Side-chain replacements in a nanobody directed at 4a-hydroxytetrahydrobiopterin dehydratase

The target is 4a-hydroxytetrahydrobiopterin dehydratase from Synechococcales: MEQPWTKRQRPDRLERRIEFADYESTRLFLERLNELSEQHQRYPDISFGRTYVNLTLRAEPDDNPLGDAEFSFATAVDALGN

The starting nanobody, numbered sequentially along its chain, is: EVQLVESGGGVVQPGRSLRLSCAASGFSVSNNGVHWVRQAPGKGLEWIGYISSFGMTIYNPSLKSLVTISRDDSTNTLYLQMNSLRAEDTAIYYCAKSSGGFFGLRNLNYLHYWGKGTLVTVSS

Computed backbone of the complex, before any changes:
């Protein structure tokens, strides 16, 4: 499976953009993402429109490096479908 | 000047429904997304949900079966409908808005404009 997340520095973070065929697919993804966030206790920054979502995952606190928790969550997000 | 004013709180019995209102001024609810957030006694802030400028609603998964967010563009007012209330739903309920477009369960630091809140007490 592709690794669609971009790793950035200063601060360390993972960024992902996901595009959807329609409004309902976008809405359903956001609902599933919220459920996944509760399961992992990991809460990305989200910016979205009718057919796209931009996600940013940061370490907590911000000056920590990215670790297994962030990468595991990113993998789980990828498994939500596309 | 941006203002948000919640109303509709009070004491209700468990199992009842309640609708809260959020009167917005200084901005249009059709151009700006608004959040609902609550704080139970002795607890931190809990995000309830969000309605975007284009009307999409997104809910906290723990609460999505209990709440519905809606708005009336003509009165610039948002609503939070709560059903089957439980004692653990006792909280101060707020509507809140960012100055930017960010959204998320833990992105409450971007919420710059808050109402005073309205207290809901669910008492058996």
């Amino acid at each position: 499976m592709e690794q669609p997340w971009t790793k950035r520095q200063r601060p360390d973070r993972l960024e992902r953009r996901i595009e959807f065929a329609d409004y309902e697919s976008t809405r359903l993804f956001l609902e599933r993402l919220n459920e996944l966030s509760e399961q992992h206790q990991r809460y990305p920054d989200i910016s979205f429109g009718r057919t796209y979502v931009n996600l940013t995952l940061r370490a907590e606190p911000d000056d920590n490096p990215l670790g297994d928790a962030e990468f595991s969550f990113a993998t789980a997000v990828d498994a939500l479908g596309n | 000047e941006v203002q948000l004013v919640e109303s509709g709180g009070g004491v209700v019995q468990p199992g009842r429904s309640l609708r809260l209102s959020c009167a917005a001024s200084g901005f249009s609810v059709s151009n700006n997304g608004v959040h609902w957030v609550r704080q139970a006694p002795g607890k931190g802030l809990e995000w309830i949900g969000y309605i975007s400028s284009f009307g999409m609603t997104i809910y906290n998964p723990s609460l999505k079966s209990l709440v519905t967010i809606s708005r009336d563009d003509s009165t610039n007012t948002l609503y939070l409908q709560m059903n089957s209330l439980r004692a653990e739903d006792t909280a101060i309920y707020y509507c809140a808005k960012s100055s930017g477009g960010f959204f998320g369960l833990r992105n409450l630091n971007y919420l710059h404009y808050w109402g005073k809140g309205t207290l809901v007490t669910v008492s058996s």

All structures and changes in binding described here are computational predictions, and none has been measured at the bench.

1. The replacement F54->G removes a CDR2 ring that rests against target Y23, F48, G49 and R50. The mutant scores below the starting design, which remains the reference. No reliable binding geometry emerges for it. Glycine probably leaves this partly aromatic patch uncovered, and may also loosen the loop.

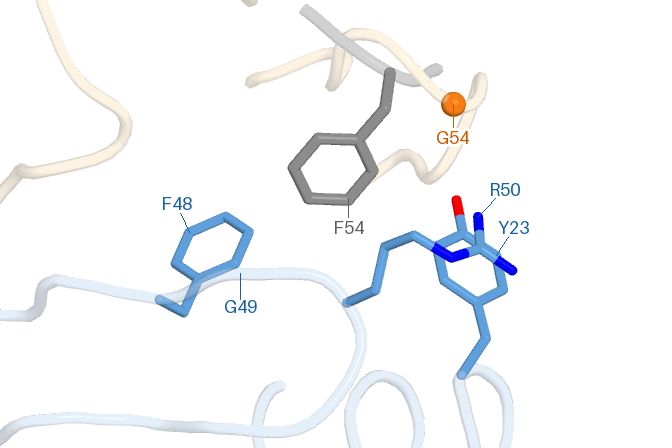
F54->G, with the old side chain in gray, the new residue in orange and target Y23, F48, G49 and R50 in blue. Each close-up shows one of several predicted models, with close polar atoms joined by dashes; a bond that most other predictions lack is treated as absent in the text.

2. Y110->Q alters a CDR3 tyrosine that has no lasting contact with the target. The result is a predicted gain, and this mutant becomes the reference. Q110 forms a hydrogen bond to target D45, while nanobody I58 and L105 now reach target F48 and I46, respectively. A flexible amide may meet the carboxylate more easily than a bulky ring can.

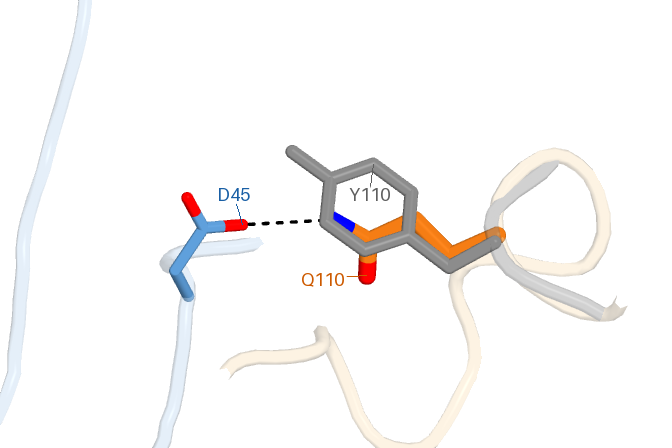
Y110->Q beside target D45, with the old nanobody laid onto the new pose.

3. In I58->L/G104->N, the original isoleucine contacts target L30, E31 and F48, whereas the glycine only grazes target P44, D45 and I46. The pair is predicted to be beneficial and is carried forward. L58 keeps L30 and F48 but leaves E31. N104 lies against target Y43 and hydrogen-bonds to its backbone and to D45, while nanobody F103 takes over from L105 in packing against I46. The new hydrogen bonds are a plausible cause, although the two replacements are not tested separately.

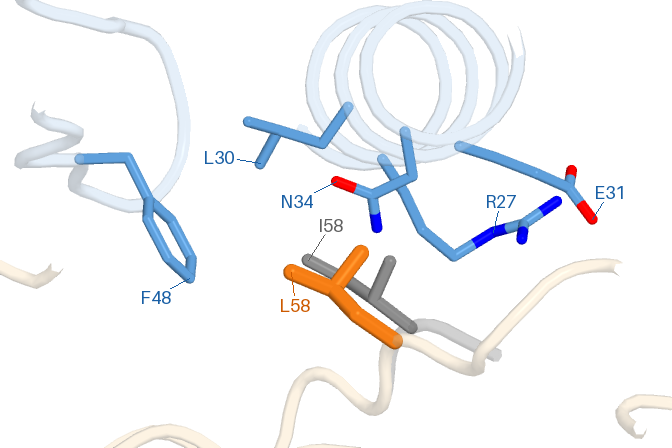
I58->L among target R27, L30, E31, N34 and F48.

4. F54->E/R106->G changes both the ring covering target Y23 and F48 and a CDR3 arginine that leans on target Y43 and forms a salt bridge with target E60. A large predicted loss follows, and the nanobody cannot be placed with confidence. Putting a charge against aromatic surface and deleting the arginine's contacts could each contribute.

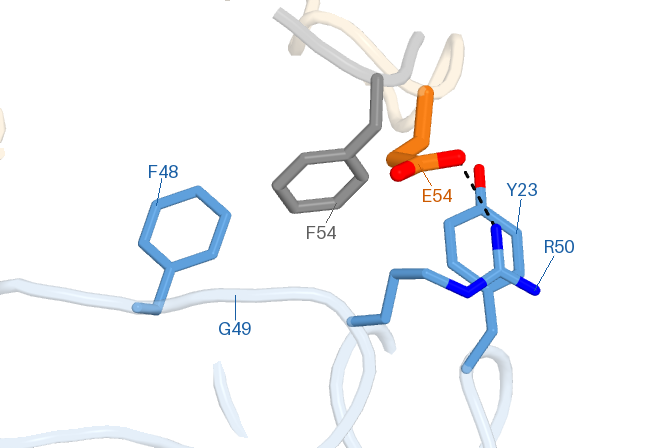
F54->E with target Y23, F48, G49 and R50.

5. S52->V/F102->T replaces a serine touching target F48 and a CDR3 ring spread across target D45, I46, S47 and N54. This mutant scores below the reference. V52 still meets F48, but T102 retains only D45. The branched valine may fit poorly where serine sat, or the smaller CDR3 footprint may matter in this setting; the pair cannot distinguish these explanations.

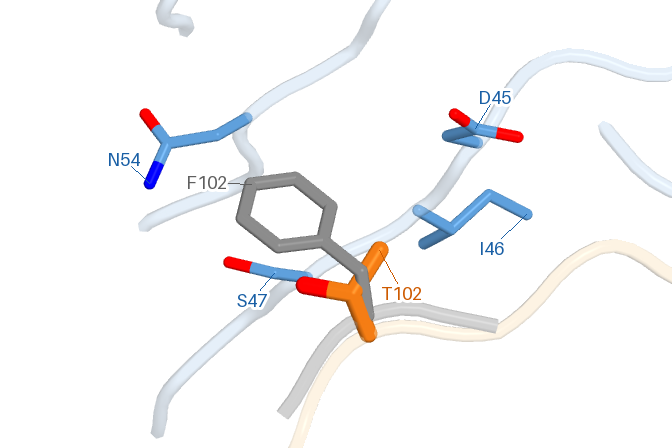
F102->T next to target D45, I46, S47 and N54.

6. R106->W puts an indole in place of the arginine that engages target Y43 and E60. It is predicted to be deleterious. W106 stays against Y43 but cannot form the salt bridge. Nanobody N104 also loses its hydrogen bond to target D45, and packing against target I46 passes from F103 back to L105. Both the missing charge and a disturbed loop may be responsible.

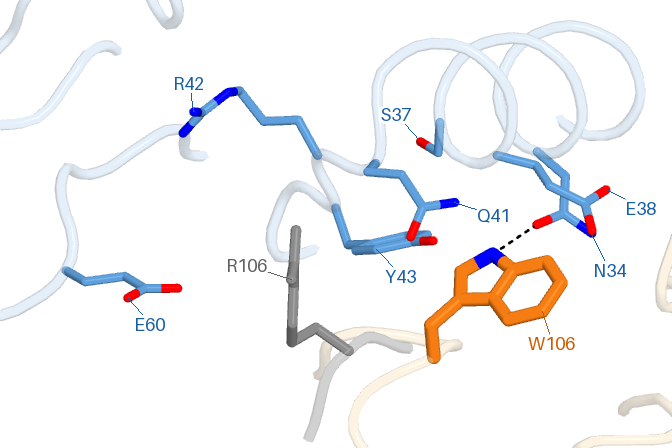
R106->W amid target residues including Q41, R42, Y43 and E60.

7. F103->H/R106->K alters the same arginine together with a phenylalanine that contacts target I46 and F48 and shares a backbone-to-backbone hydrogen bond with I46. The outcome is a predicted loss. H103 hardly reaches I46, K106 keeps Y43 without E60, and nanobody F102 parts from target D45. Histidine may be too polar for this hydrophobic site, and positive charge alone appears insufficient to preserve the salt bridge.

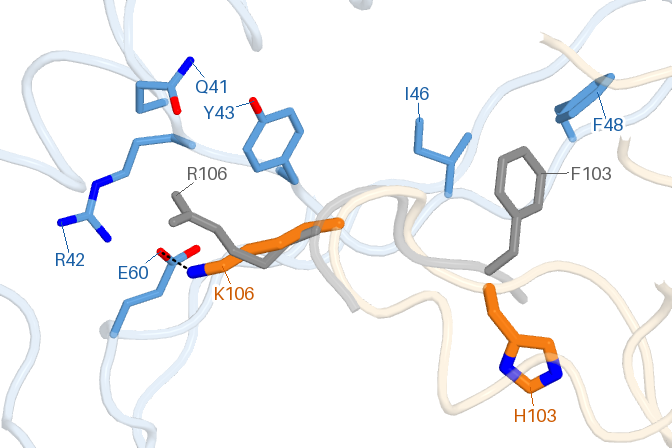
F103->H/R106->K with target Y43, I46, F48 and E60.

8. M56->Y replaces a CDR2 methionine that nestles among target Y23, T26, R27 and F48 and makes a backbone hydrogen bond to Y23. The mutant scores far below the reference and yields no dependable model of the complex. A site that accommodates a slender, flexible chain probably lacks room for a rigid phenol ring.

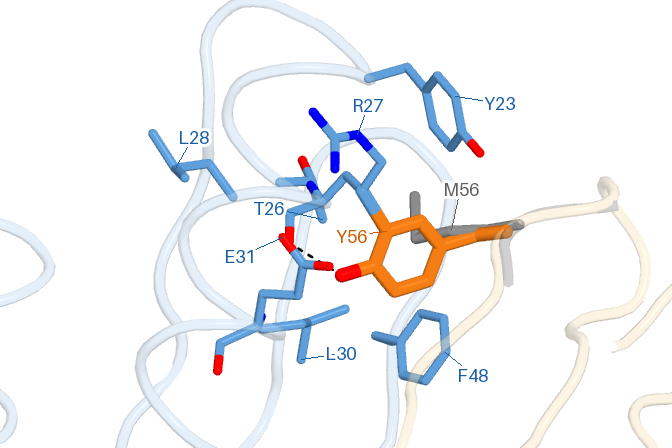
M56->Y surrounded by target Y23, T26, R27, L30 and F48.

9. F54->R/L58->R exchanges two hydrophobic neighbours of target F48, the first also touching target Y23, G49 and R50 and the second target L30. The combination is predicted to be strongly deleterious, and its position on the target is uncertain. Burying two charges is likely to be costly, particularly with R50 nearby.

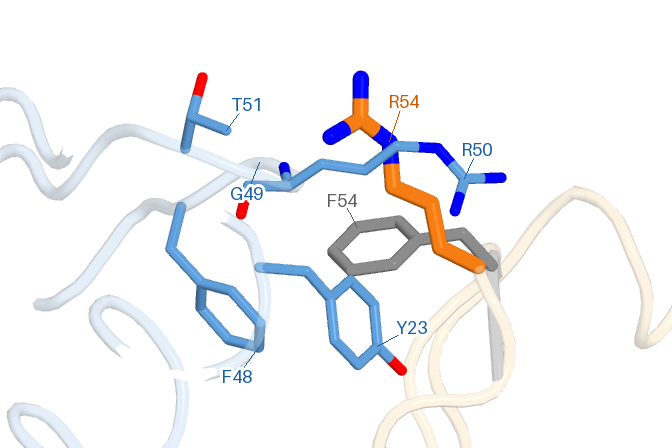
F54->R near target Y23, F48, G49 and R50, with the mutant laid onto the earlier design's pose.

10. T57->E/N104->R changes a threonine that merely brushes target R27 and the asparagine that hydrogen-bonds to target Y43 and D45. It scores below the reference. E57 finds no consistent partner. R104 forms a salt bridge with D45, but gives up Y43 and approaches the positive charge of target R58. The new ion pair may not repay this repulsion and the lost backbone bond, though E57 could also play a part.

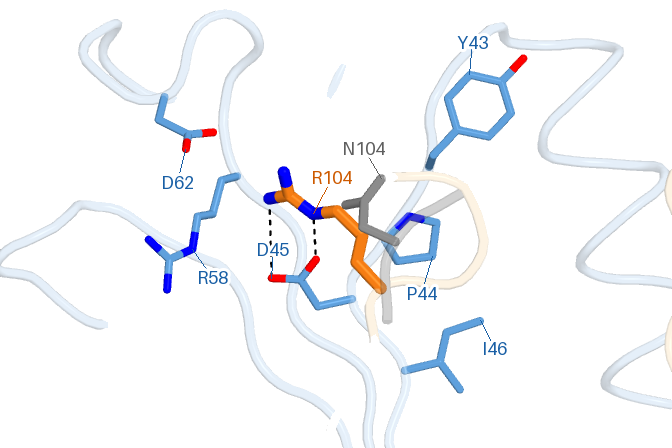
N104->R with target Y43, P44, D45 and R58.

11. F102->Y adds a hydroxyl to the ring lying over target D45, I46, S47 and N54. The replacement is predicted to be neutral, and the reference keeps phenylalanine. Y102 contacts only D45, which suggests that the other contacts at this position contribute little.

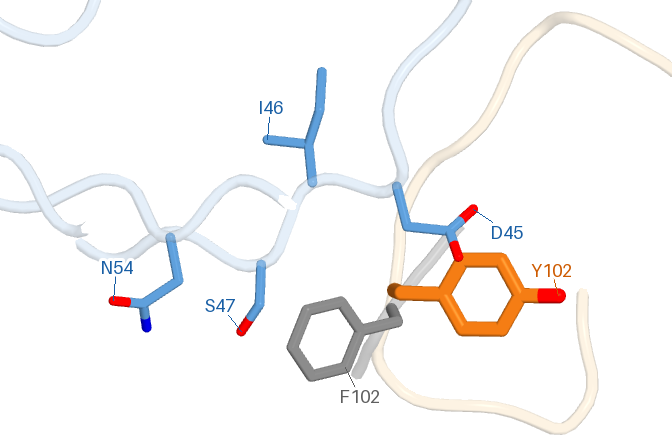
F102->Y alongside target D45, I46, S47 and N54.

12. M56->G/N104->F removes the methionine lodged among target Y23, T26, R27 and F48, as well as the amide bonded to target Y43 and D45. The predicted loss is large. With no trustworthy structure to inspect, the likely explanation is an empty space at the methionine site combined with a ring that cannot make the amide's hydrogen bonds.

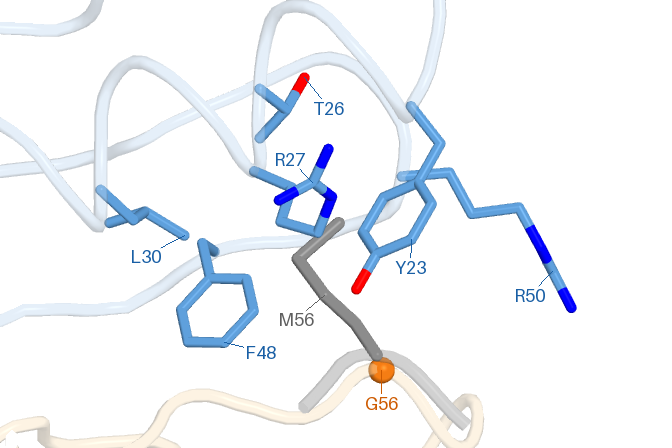
M56->G with target Y23, T26, R27, L30 and F48.

13. M56->L/R106->N replaces that methionine again, along with the arginine spanning target Y43 and E60. This mutant scores far below the reference. L56 keeps target Y23, R27 and F48 and adds L30, but loses T26 and the backbone hydrogen bond. N106 touches Y43 alone. Leucine's branch may displace the CDR2 backbone, an effect that cannot be separated from removal of the salt bridge.

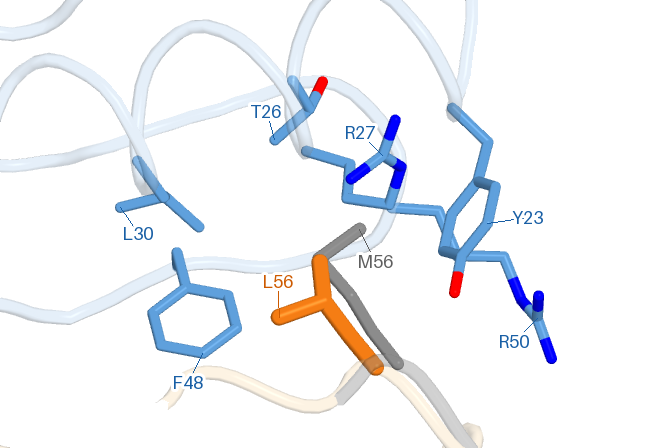
M56->L among target Y23, T26, R27, L30 and F48.

14. F102->T/L105->M changes the ring over target D45, I46, S47 and N54 and a leucine in only glancing contact with target N34 and Y43. The mutant scores above the reference and takes its place. T102 again touches only D45, while M105 settles against target N34, E38 and Y43. Methionine's longer reach plausibly explains the gain, although it is not tested alone. Threonine is tolerated here, casting suspicion on the valine in S52->V/F102->T.

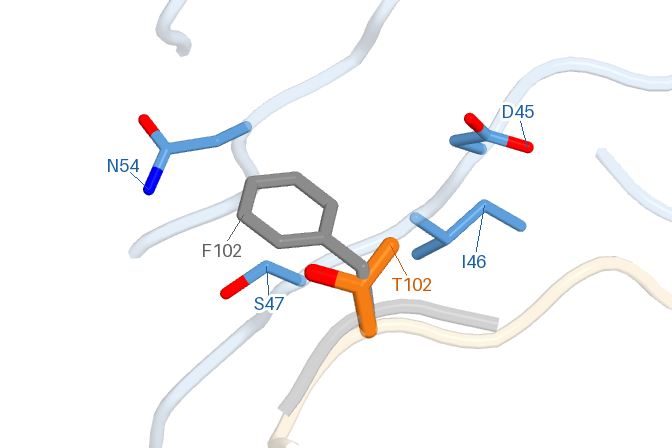
F102->T with target D45, I46, S47 and N54.

15. F54->D/T102->I replaces the ring contacting target Y23, F48, G49 and R50 and the threonine beside target D45. The result is a large predicted loss. D54 forms a salt bridge with R50 but abandons the rest of the patch, and nanobody M56 loses target T26. Since I102 preserves the D45 contact, the likelier cause is that an ion pair cannot substitute for aromatic packing.

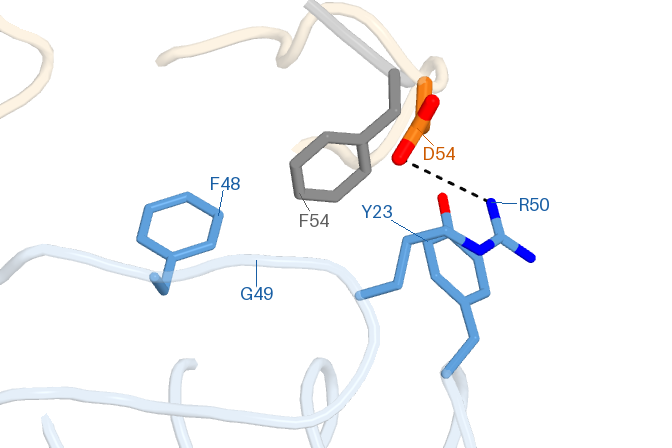
F54->D beside target Y23, F48, G49 and R50.

16. Y50->I/N104->F alters a tyrosine resting on target F48 and the asparagine that now hydrogen-bonds to target D45 and the backbone of Y43 and P44. The pair is predicted to be deleterious. I50 makes no persistent contact, and F104 simply lies against D45. Weaker coverage of F48 and the missing hydrogen bonds may both count.

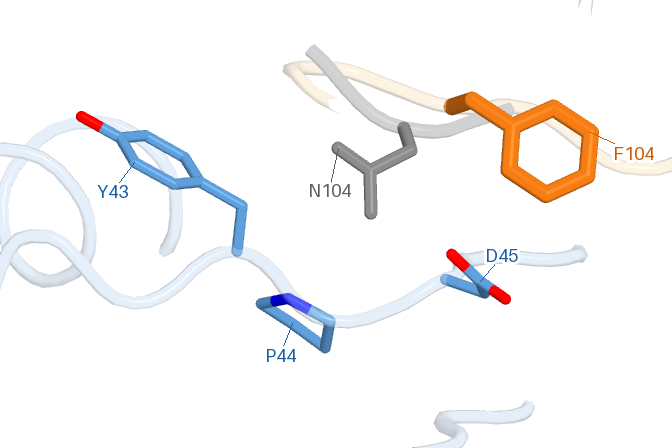
N104->F with target Y43, P44 and D45.

17. N104->D converts the amide bonded to target Y43, P44 and D45 into a carboxylate of almost the same shape. The mutant scores below the reference. D104 loses those hydrogen bonds and brings a negative charge close to D45. This single replacement suggests that the site needs a hydrogen-bond donor as well as a side chain of suitable size.

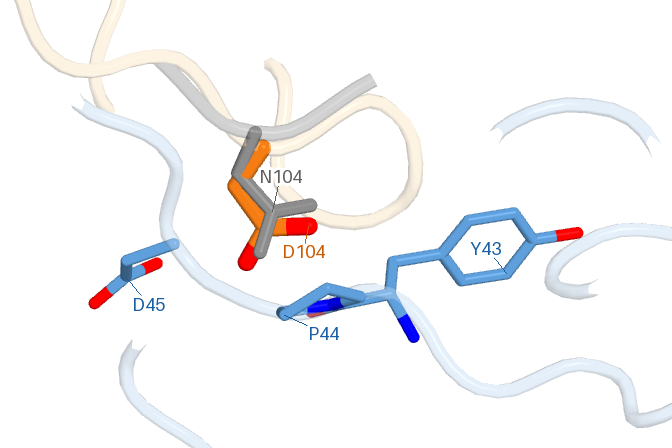
N104->D next to target Y43, P44 and D45.

The best design is mutant 14, which carries I58->L/F102->T/G104->N/L105->M/Y110->Q and scores far above the starting nanobody, with a confidently modelled interface. Its sequence is: EVQLVESGGGVVQPGRSLRLSCAASGFSVSNNGVHWVRQAPGKGLEWIGYISSFGMTLYNPSLKSLVTISRDDSTNTLYLQMNSLRAEDTAIYYCAKSSGGTFNMRNLNQLHYWGKGTLVTVSS

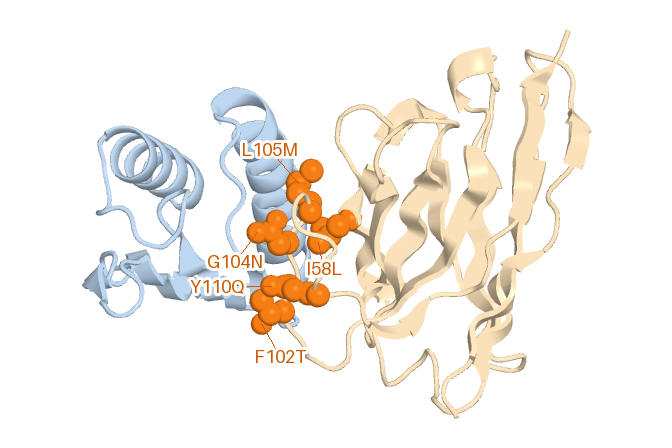
The final complex, with the target in pale blue, the nanobody in pale orange and the side chains that differ from the start as orange spheres.

The predictions favor a largely hydrophobic CDR2 surface around target Y23, L30 and F48. On the nanobody this means an aromatic ring at 54, a flexible, unbranched methionine at 56 and leucine at 58, supported by Y50 and the small S52. Every mutant that alters F54 or M56 is a predicted loss, usually a large one. Framework P61 and K64 meet the target helix bearing E31, N34 and E35, the lysine through salt bridges, but their importance is untested.

In CDR3, the predictions favor phenylalanine at 103 against target I46 and F48, and a compact, neutral hydrogen-bond donor at 104 for target Y43, P44 and D45. They also favor methionine at 105, reaching target N34 and E38, and arginine at 106 over Y43. Glutamine is preferred to tyrosine at 110, although neither its hydrogen bond nor the R106 salt bridge persists in the final model. Position 102 appears comparatively permissive. The changes to avoid are charges in the hydrophobic CDR2 patch, an acid or a bulky side chain at 104, and salt bridges gained at the expense of close packing or backbone hydrogen bonds.